An arginine on a helical patch of the target is the most distinctive residue of this site, with much of the starting nanobody's CDR3 gathered around it. The target is an ASCH domain-containing protein from Verrucomicrobia bacterium SCN 57-15. All structures and binding effects here are computed predictions, not laboratory results.

Target sequence: MILSFGLAKAPALAKTKTVTRRDWSDKYASQFRPGTIHSAWTAAPYARGKFIGKIEIISIQREALVNLSKSREYAREELRKEGGLWTLPEFLKLFEELRFGHPFRVEFKWL

Starting nanobody: EVQLVESGGGLVQAGGSLRLSCVASGITFGSEVMAWYRQPPGNERDWVATIAGSLTFYADSVKGRFTVSRDNAKNTLYLQMNSLEPEDTATYYCWDWDRDIWGQGTLVTVSS

The predicted pose of the binder on its target:
Amino acid sequence: MILSFGLAKAPALAKTKTVTRRDWSDKYASQFRPGTIHSAWTAAPYARGKFIGKIEIISIQREALVNLSKSREYAREELRKEGGLWTLPEFLKLFEELRFGHPFRVEFKWL
Amino acid sequence: EVQLVESGGGLVQAGGSLRLSCVASGITFGSEVMAWYRQPPGNERDWVATIAGSLTFYADSVKGRFTVSRDNAKNTLYLQMNSLEPEDTATYYCWDWDRDIWGQGTLVTVSS
Repeated sequence: MILSFGLAKAPALAKTKTVTRRDWSDKYASQFRPGTIHSAWTAAPYARGKFIGKIEIISIQREALVNLSKSREYAREELRKEGGLWTLPEFLKLFEELRFGHPFRVEFKWL
Repeated sequence: EVQLVESGGGLVQAGGSLRLSCVASGITFGSEVMAWYRQPPGNERDWVATIAGSLTFYADSVKGRFTVSRDNAKNTLYLQMNSLEPEDTATYYCWDWDRDIWGQGTLVTVSS
């Protein structure tokens, strides 16, 4: 499958981003099982994207977004893994529609 | 140098309400993330509520009953607690995420 990193382009290009949170259906998420290999790209649908590299899924599970607000240490580490671009309020604002939801937390490694 | 001071705790009957306050001293209240925790007698400190920018989050056990808010002009974080239950009995702590500092706590006792 293809994963796009438009909002986190710089840390994706630098390959320092190792976690992404996605508002996916269970059916769509089932394609990203641990050990599966996917292609990372810079593009949104309307932009010319560039291939960044291959990734392998380490884990995928729903995680309540509120968990980031419950532990300073966890939030700091997760924000670092997300690419280090945002403070906690800025990051949570990206998911404003999901503030009560359970997005998929996808952890991956670069190949 | 920066201190958080909670107040507004006390004894209240089940079904009652209290409003807790947490006042920051030493600097202007500028943290983006503040939270309330509570420690029931003989138990671990539990998360209650968080305010992060304009967003609020609540533990399942307090949703619909508690409201976190803040007044930046007064350097004060609030917890409005309604429909209190004996299980809400705890020492309530204010937490500043950015500075990693805690208040001294305020005791809330809910009698049946």

Numbering runs sequentially along each chain, not by an antibody scheme. The arginine is target Arg72, contacted by the binder's Trp95, Trp97, Asp98 and Asp100. CDR1 rests on target Leu88 and Pro89, while CDR2 reaches target Val66, Ser69, Leu92, Glu96 and Arg99. The framework joins in through Tyr37 and Trp47, both near target Lys70. Every substitution is made in the nanobody, and each candidate is built on the running best and compared with it.

## Candidate 1

E32Y, in CDR1, ranks about the same as the starting design. Like the glutamate, tyrosine lies against target Pro89, but it also reaches target Lys93 and hydrogen bonds to Glu96. Other contacts shift, and binder Tyr37 loses its hydrogen bond to the backbone of target Lys70. Gains and losses may cancel, and Glu32 stays.

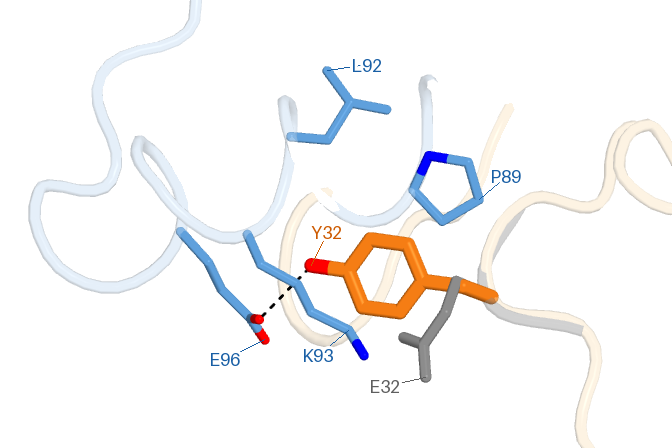
E32Y near target Pro89, Lys93 and Glu96, with the old binder overlaid on the new pose (old side chain gray, new one orange, target residues blue). Throughout, dashed lines are the polar contacts of just the one model drawn; the discussion ignores those that don't recur across predictions.

## Candidate 2

W97Y, in CDR3, is expected to be a weaker binder. Tryptophan lies against target Arg72, Ala75 and Arg76, and its backbone hydrogen bonds to Arg72. The tyrosine version cannot be placed reliably, so any reason is a guess, but its hydroxyl may suit this spot poorly.

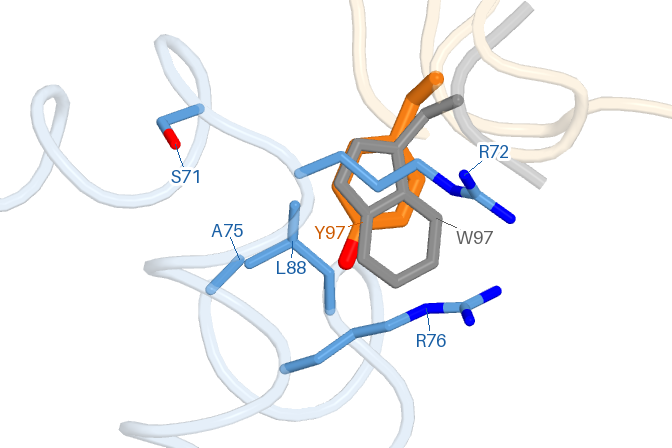
W97Y beside target Arg72, Ala75 and Arg76.

## Candidate 3

V33P, A52R and D98S, one in each CDR, together rank far lower. Binder Val33 covers target Leu88 and Pro89, Ala52 grazes target Pro89 and Leu92, and Asp98 makes a backbone hydrogen bond to target Arg72. No dependable pose emerges. Proline could distort CDR1, or arginine could crowd a nonpolar patch.

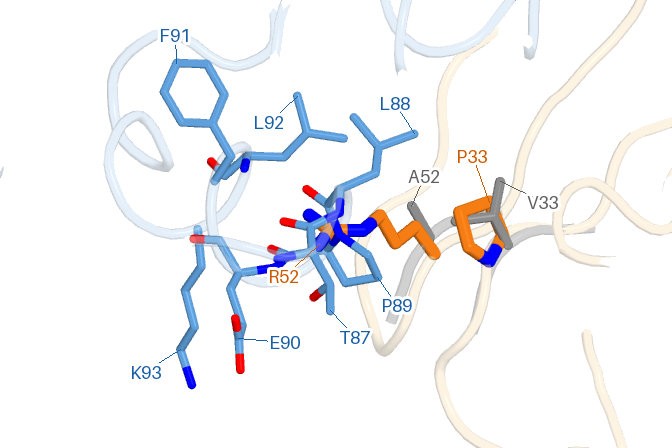
A52R and V33P, overlaid on the earlier pose, near target Leu88, Pro89 and Leu92.

## Candidate 4

With E32K, the design ranks lower. Glu32 sits against target Pro89, and the model is unsure how the lysine version docks. Charge reversal is a plausible cause, since target Lys93 is nearby and neutral tyrosine was tolerated here.

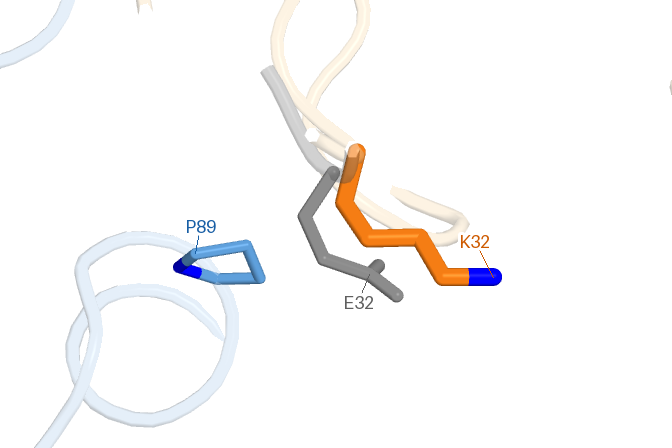
E32K next to target Pro89.

## Candidate 5

T50G, in CDR2, gives an expected weaker binder. Threonine touches target Ser69, and the glycine variant has no trustworthy pose. Removing the side chain may leave a gap or loosen the binder's strand. The starting design remains the running best.

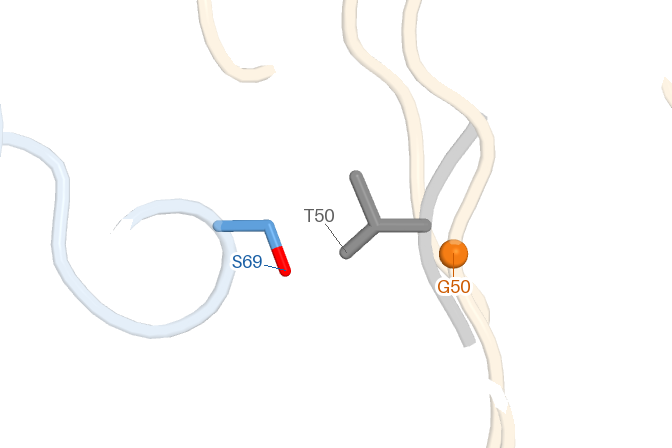
T50G next to target Ser69.

## Candidate 6

V33I, D98E and D100N together rank higher and become the running best. Binder Ile33 keeps valine's contacts with target Leu88 and Pro89, and Glu98 keeps the backbone hydrogen bond to target Arg72. Asn100 still touches that arginine but gives up the salt bridge.

Binder Trp97 picks up target Ser69 as Thr50 leaves it, and Tyr37 loses its hydrogen bond. Isoleucine's extra carbon may fill the nonpolar patch better, but the contacts do not clearly explain the gain, and no single substitution can claim it.

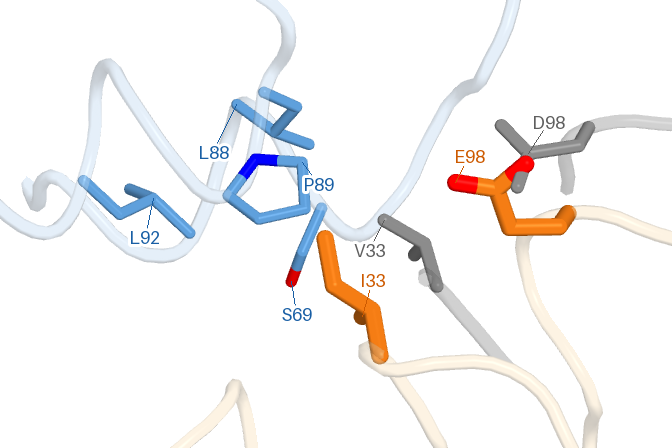
V33I and D98E with target Ser69, Leu88, Pro89 and Leu92.

## Candidate 7

Combining I33Y, S54F and E98A yields what is expected to be a much weaker binder. In the running best, Ile33 covers target Leu88 and Pro89, Ser54 in CDR2 only brushes target Lys93, and Glu98 bonds to target Arg72 through its backbone. The new pose is uncertain, and either aromatic ring might be too bulky.

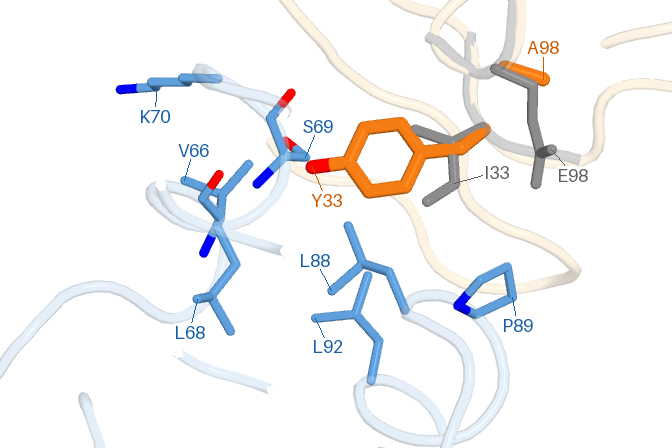
I33Y and E98A, overlaid on the earlier pose, with target Ser69, Lys70, Leu88 and Pro89.

## Candidate 8

I33L, S54P and E98Y, at the same positions, rank far lower. There is no reliable complex to inspect. Leucine branches differently from isoleucine and may fit target Leu88 and Pro89 less well, though proline in CDR2 or tyrosine in CDR3 could equally be responsible.

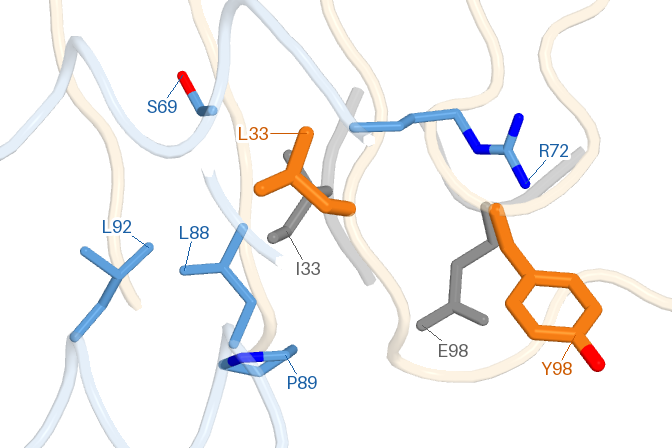
I33L and E98Y with target Arg72, Leu88 and Pro89.

## Candidate 9

L55W, in CDR2, ranks far lower. Leucine contacts target Leu92 and Glu96. Tryptophan keeps both, adds target Leu65 and Phe95, and hydrogen bonds to the backbone of target Leu92. These contacts do not explain the drop, so a larger footprint is no guarantee of a better design. Leu55 stays.

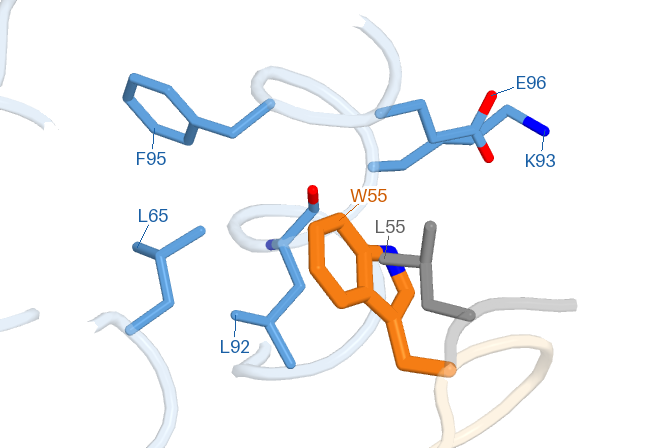
L55W among target Leu65, Leu92, Phe95 and Glu96.

## Candidate 10

T50G, now on the current running best, is expected to be a much weaker binder. Here binder Thr50 rests on target Val66, and with glycine the docking is again unresolved. A penalty in both backgrounds suggests that the threonine side chain provides useful support.

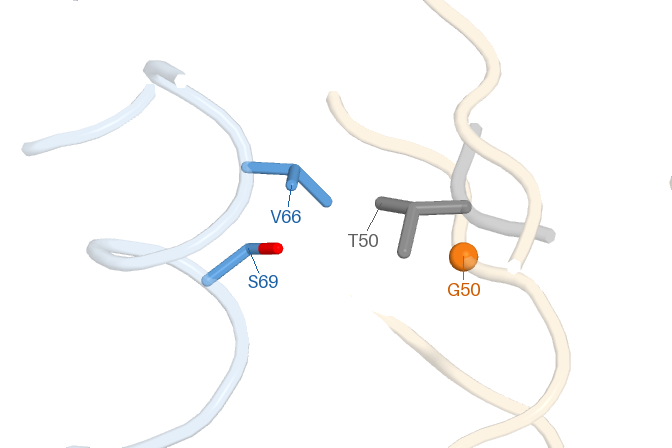
T50G near target Val66 and Ser69.

## Candidate 11

A52V, L55I and F57Y, all in CDR2, make an expected stronger binder and the new running best. Where alanine only grazed target Leu92, valine packs against both Pro89 and Leu92. Binder Ile55 trades target Leu92 for Lys93 while staying on Glu96. Binder Tyr57 keeps phenylalanine's contact with target Val66 and adds a hydrogen bond to Glu96.

Binder Glu32 also gains a salt bridge to target Lys93. Fuller nonpolar packing and well-matched polar partners probably help, though the credit belongs to the set.

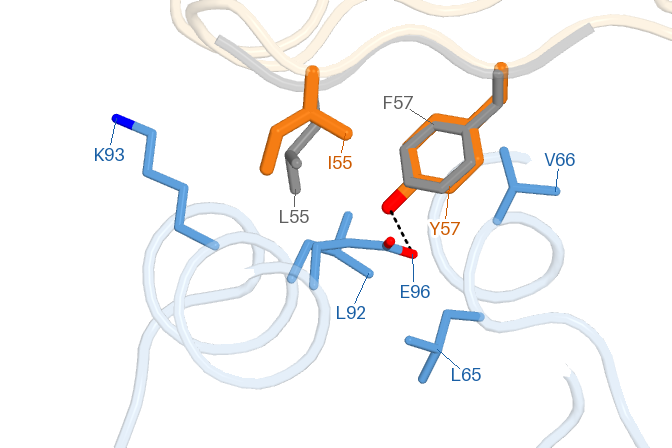
L55I and F57Y with target Val66, Leu92, Lys93 and Glu96.

## Candidate 12

The combination of I33L, Y57R and N100D ranks far lower. It alters the residues touching target Leu88 and Pro89, Val66 and Glu96, and Arg72, respectively. Arginine and aspartate might seem good charge partners for target Glu96 and Arg72, but no credible pose appears. Losing the tyrosine ring or reshaping position 33 may outweigh any attraction.

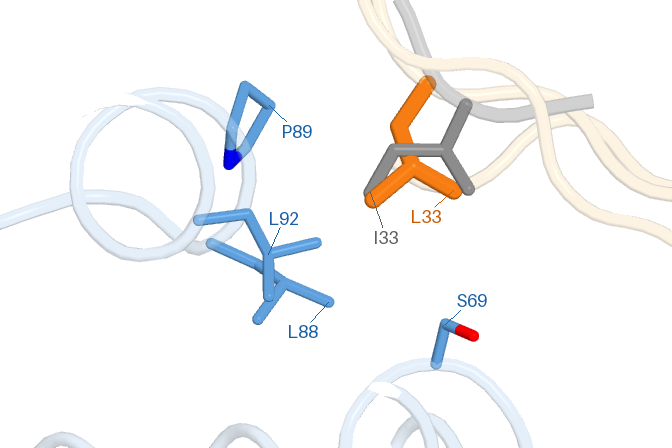
I33L near target Leu88, Pro89 and Leu92.

## Candidate 13

With I33P, V52N and N100S, a much weaker binder is expected. Binder Ile33 and Val52 together cover target Leu88, Pro89 and Leu92, while Asn100 touches target Arg72. The variant cannot be placed with confidence. Proline and polar asparagine are plausibly poor covers for that nonpolar surface.

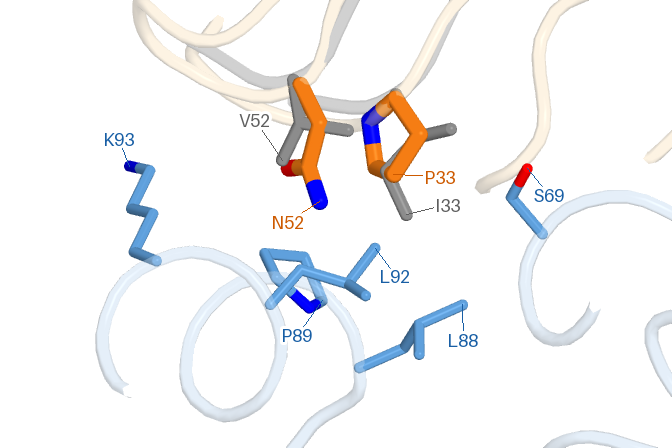
I33P and V52N, overlaid on the earlier pose, near target Leu88, Pro89 and Leu92.

## Candidate 14

Y57Q, W95L and N100A rank far lower as a group. They remove the ring on target Val66, the CDR3 tryptophan against target Lys70 and Arg72, and the amide beside Arg72. Aromatic faces pack well on long basic side chains, so the tryptophan may be missed, but the pose is too uncertain to tell.

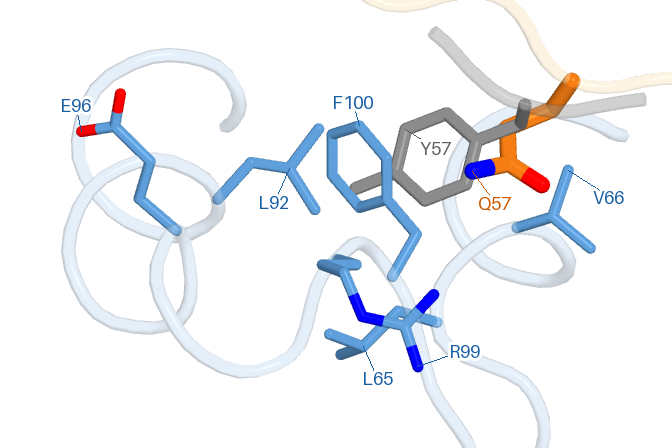
Y57Q near target Val66, Leu92 and Glu96.

## Candidate 15

E32D, Y57F and N100D are expected to make a much weaker binder. The shorter Asp32 still touches target Pro89 but loses the salt bridge to Lys93. Phe57 stays on target Val66 without the hydrogen bond to Glu96, and Asp100 restores the salt bridge to target Arg72. That bridge apparently cannot make up for the lost polar links, although the substitutions are not tested separately.

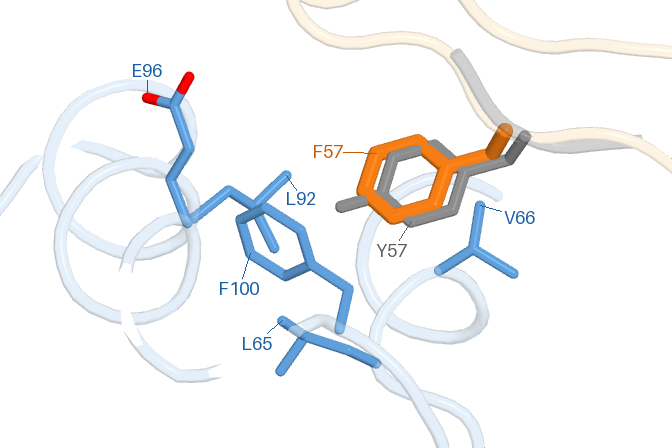
Y57F near target Val66, Leu92 and Glu96.

## Candidate 16

W97F ranks higher and takes over as the running best. Phenylalanine keeps tryptophan's packing on target Ser69, Arg72 and Leu88, along with the backbone hydrogen bond to Arg72. It gives up target Ala75 and a hydrogen bond to the backbone of target Ser69.

This gain belongs to one substitution, yet the contacts alone do not account for it. A compact, wholly nonpolar ring may sit more comfortably here. That would also fit the result for tyrosine, though it was tried in an earlier background.

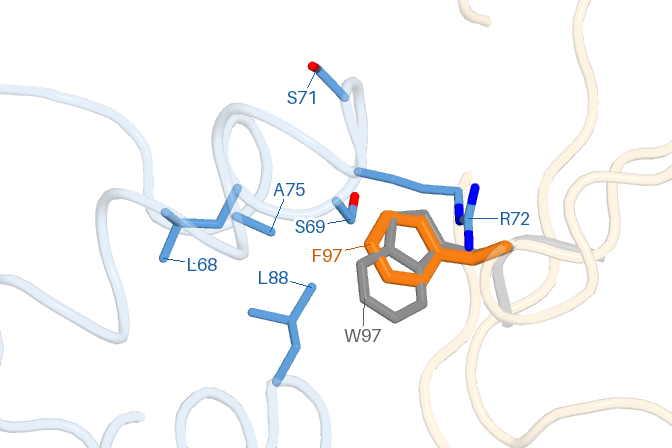
W97F among target Ser69, Arg72, Ala75 and Leu88.

## Candidate 17

T50L sends the design far lower in the ranking. Threonine touches target Val66, and the leucine variant has no convincing pose. Since glycine also fares badly, this position probably needs a close match in size and shape, perhaps with a hydroxyl.

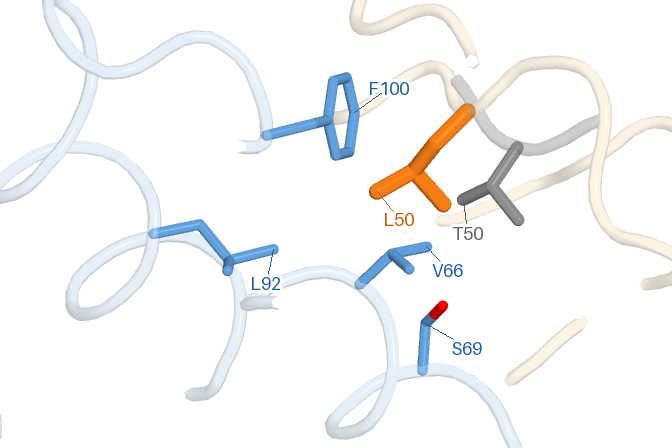
T50L near target Val66, Ser69 and Leu92.

## Candidate 18

T50A, Y57F and W95V together are expected to give a much weaker binder. They shrink the side chain at target Val66, remove the hydroxyl that bonds to target Glu96, and take the ring off target Lys70 and Arg72. Without a dependable pose, any of these losses could be the cause.

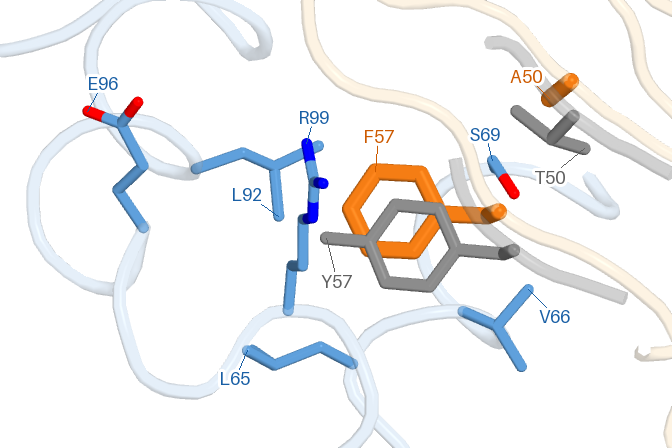
Y57F and T50A with target Val66, Ser69 and Glu96.

## Candidate 19

E32R, I33P and T50V rank far lower. Arginine puts a positive charge where glutamate paired with target Lys93, proline replaces the isoleucine on target Leu88 and Pro89, and valine removes threonine's hydroxyl near target Val66. The docking is uncertain, and charge repulsion or a distorted CDR1 could hide whatever valine does.

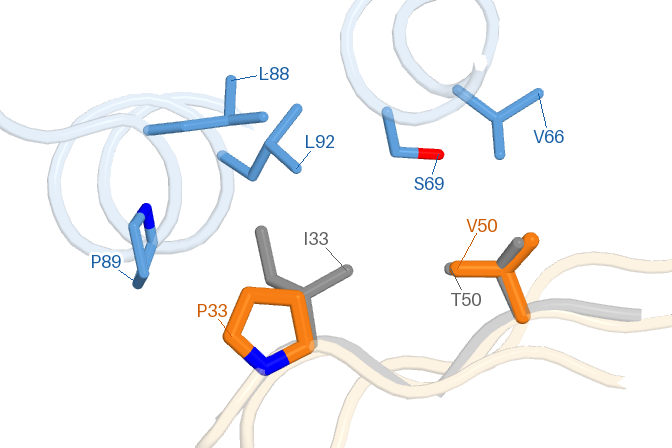
I33P and T50V, overlaid on the earlier pose, with target Val66, Leu88 and Pro89.

## The final design

Candidate 16 is the overall best, carrying V33I, A52V, L55I, F57Y, W97F, D98E and D100N. It ranks far higher than the starting nanobody, and its interface is predicted with confidence.

Final sequence: EVQLVESGGGLVQAGGSLRLSCVASGITFGSEIMAWYRQPPGNERDWVATIVGSITYYADSVKGRFTVSRDNAKNTLYLQMNSLEPEDTATYYCWDFERNIWGQGTLVTVSS

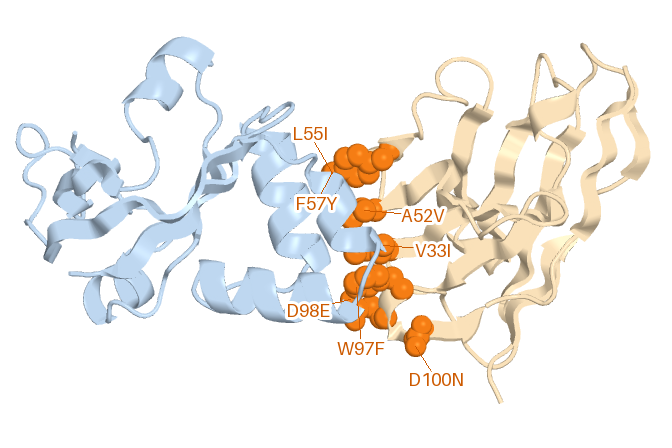
The final complex, with the target pale blue, the binder pale orange and the side chains that differ from the start as orange spheres.

## What this target wants

The predictions favor aromatic packing around target Arg72, supplied by binder Trp95 and Phe97, with neutral Asn100 alongside. A salt bridge to this arginine appears dispensable. On target Leu88, Pro89 and Leu92, they favor compact, branched nonpolar side chains, namely binder Ile33 and Val52. Target Val66 is covered by binder Trp47, Thr50 and Tyr57.

At the charged part of the site, the favored design pairs binder Glu32 with target Lys93 and binder Tyr57 with target Glu96, while Ile55 packs on both target residues. Many of these preferences come from grouped substitutions, so they are best treated as a package.

The clearest things to avoid in the binder are lysine at 32, glycine or leucine at 50, tryptophan at 55 and tyrosine at 97. Proline or leucine at 33 and smaller residues at 95 also look unfavorable, though only in combinations. Overall, the predictions favor modest adjustments of shape and polarity over added bulk.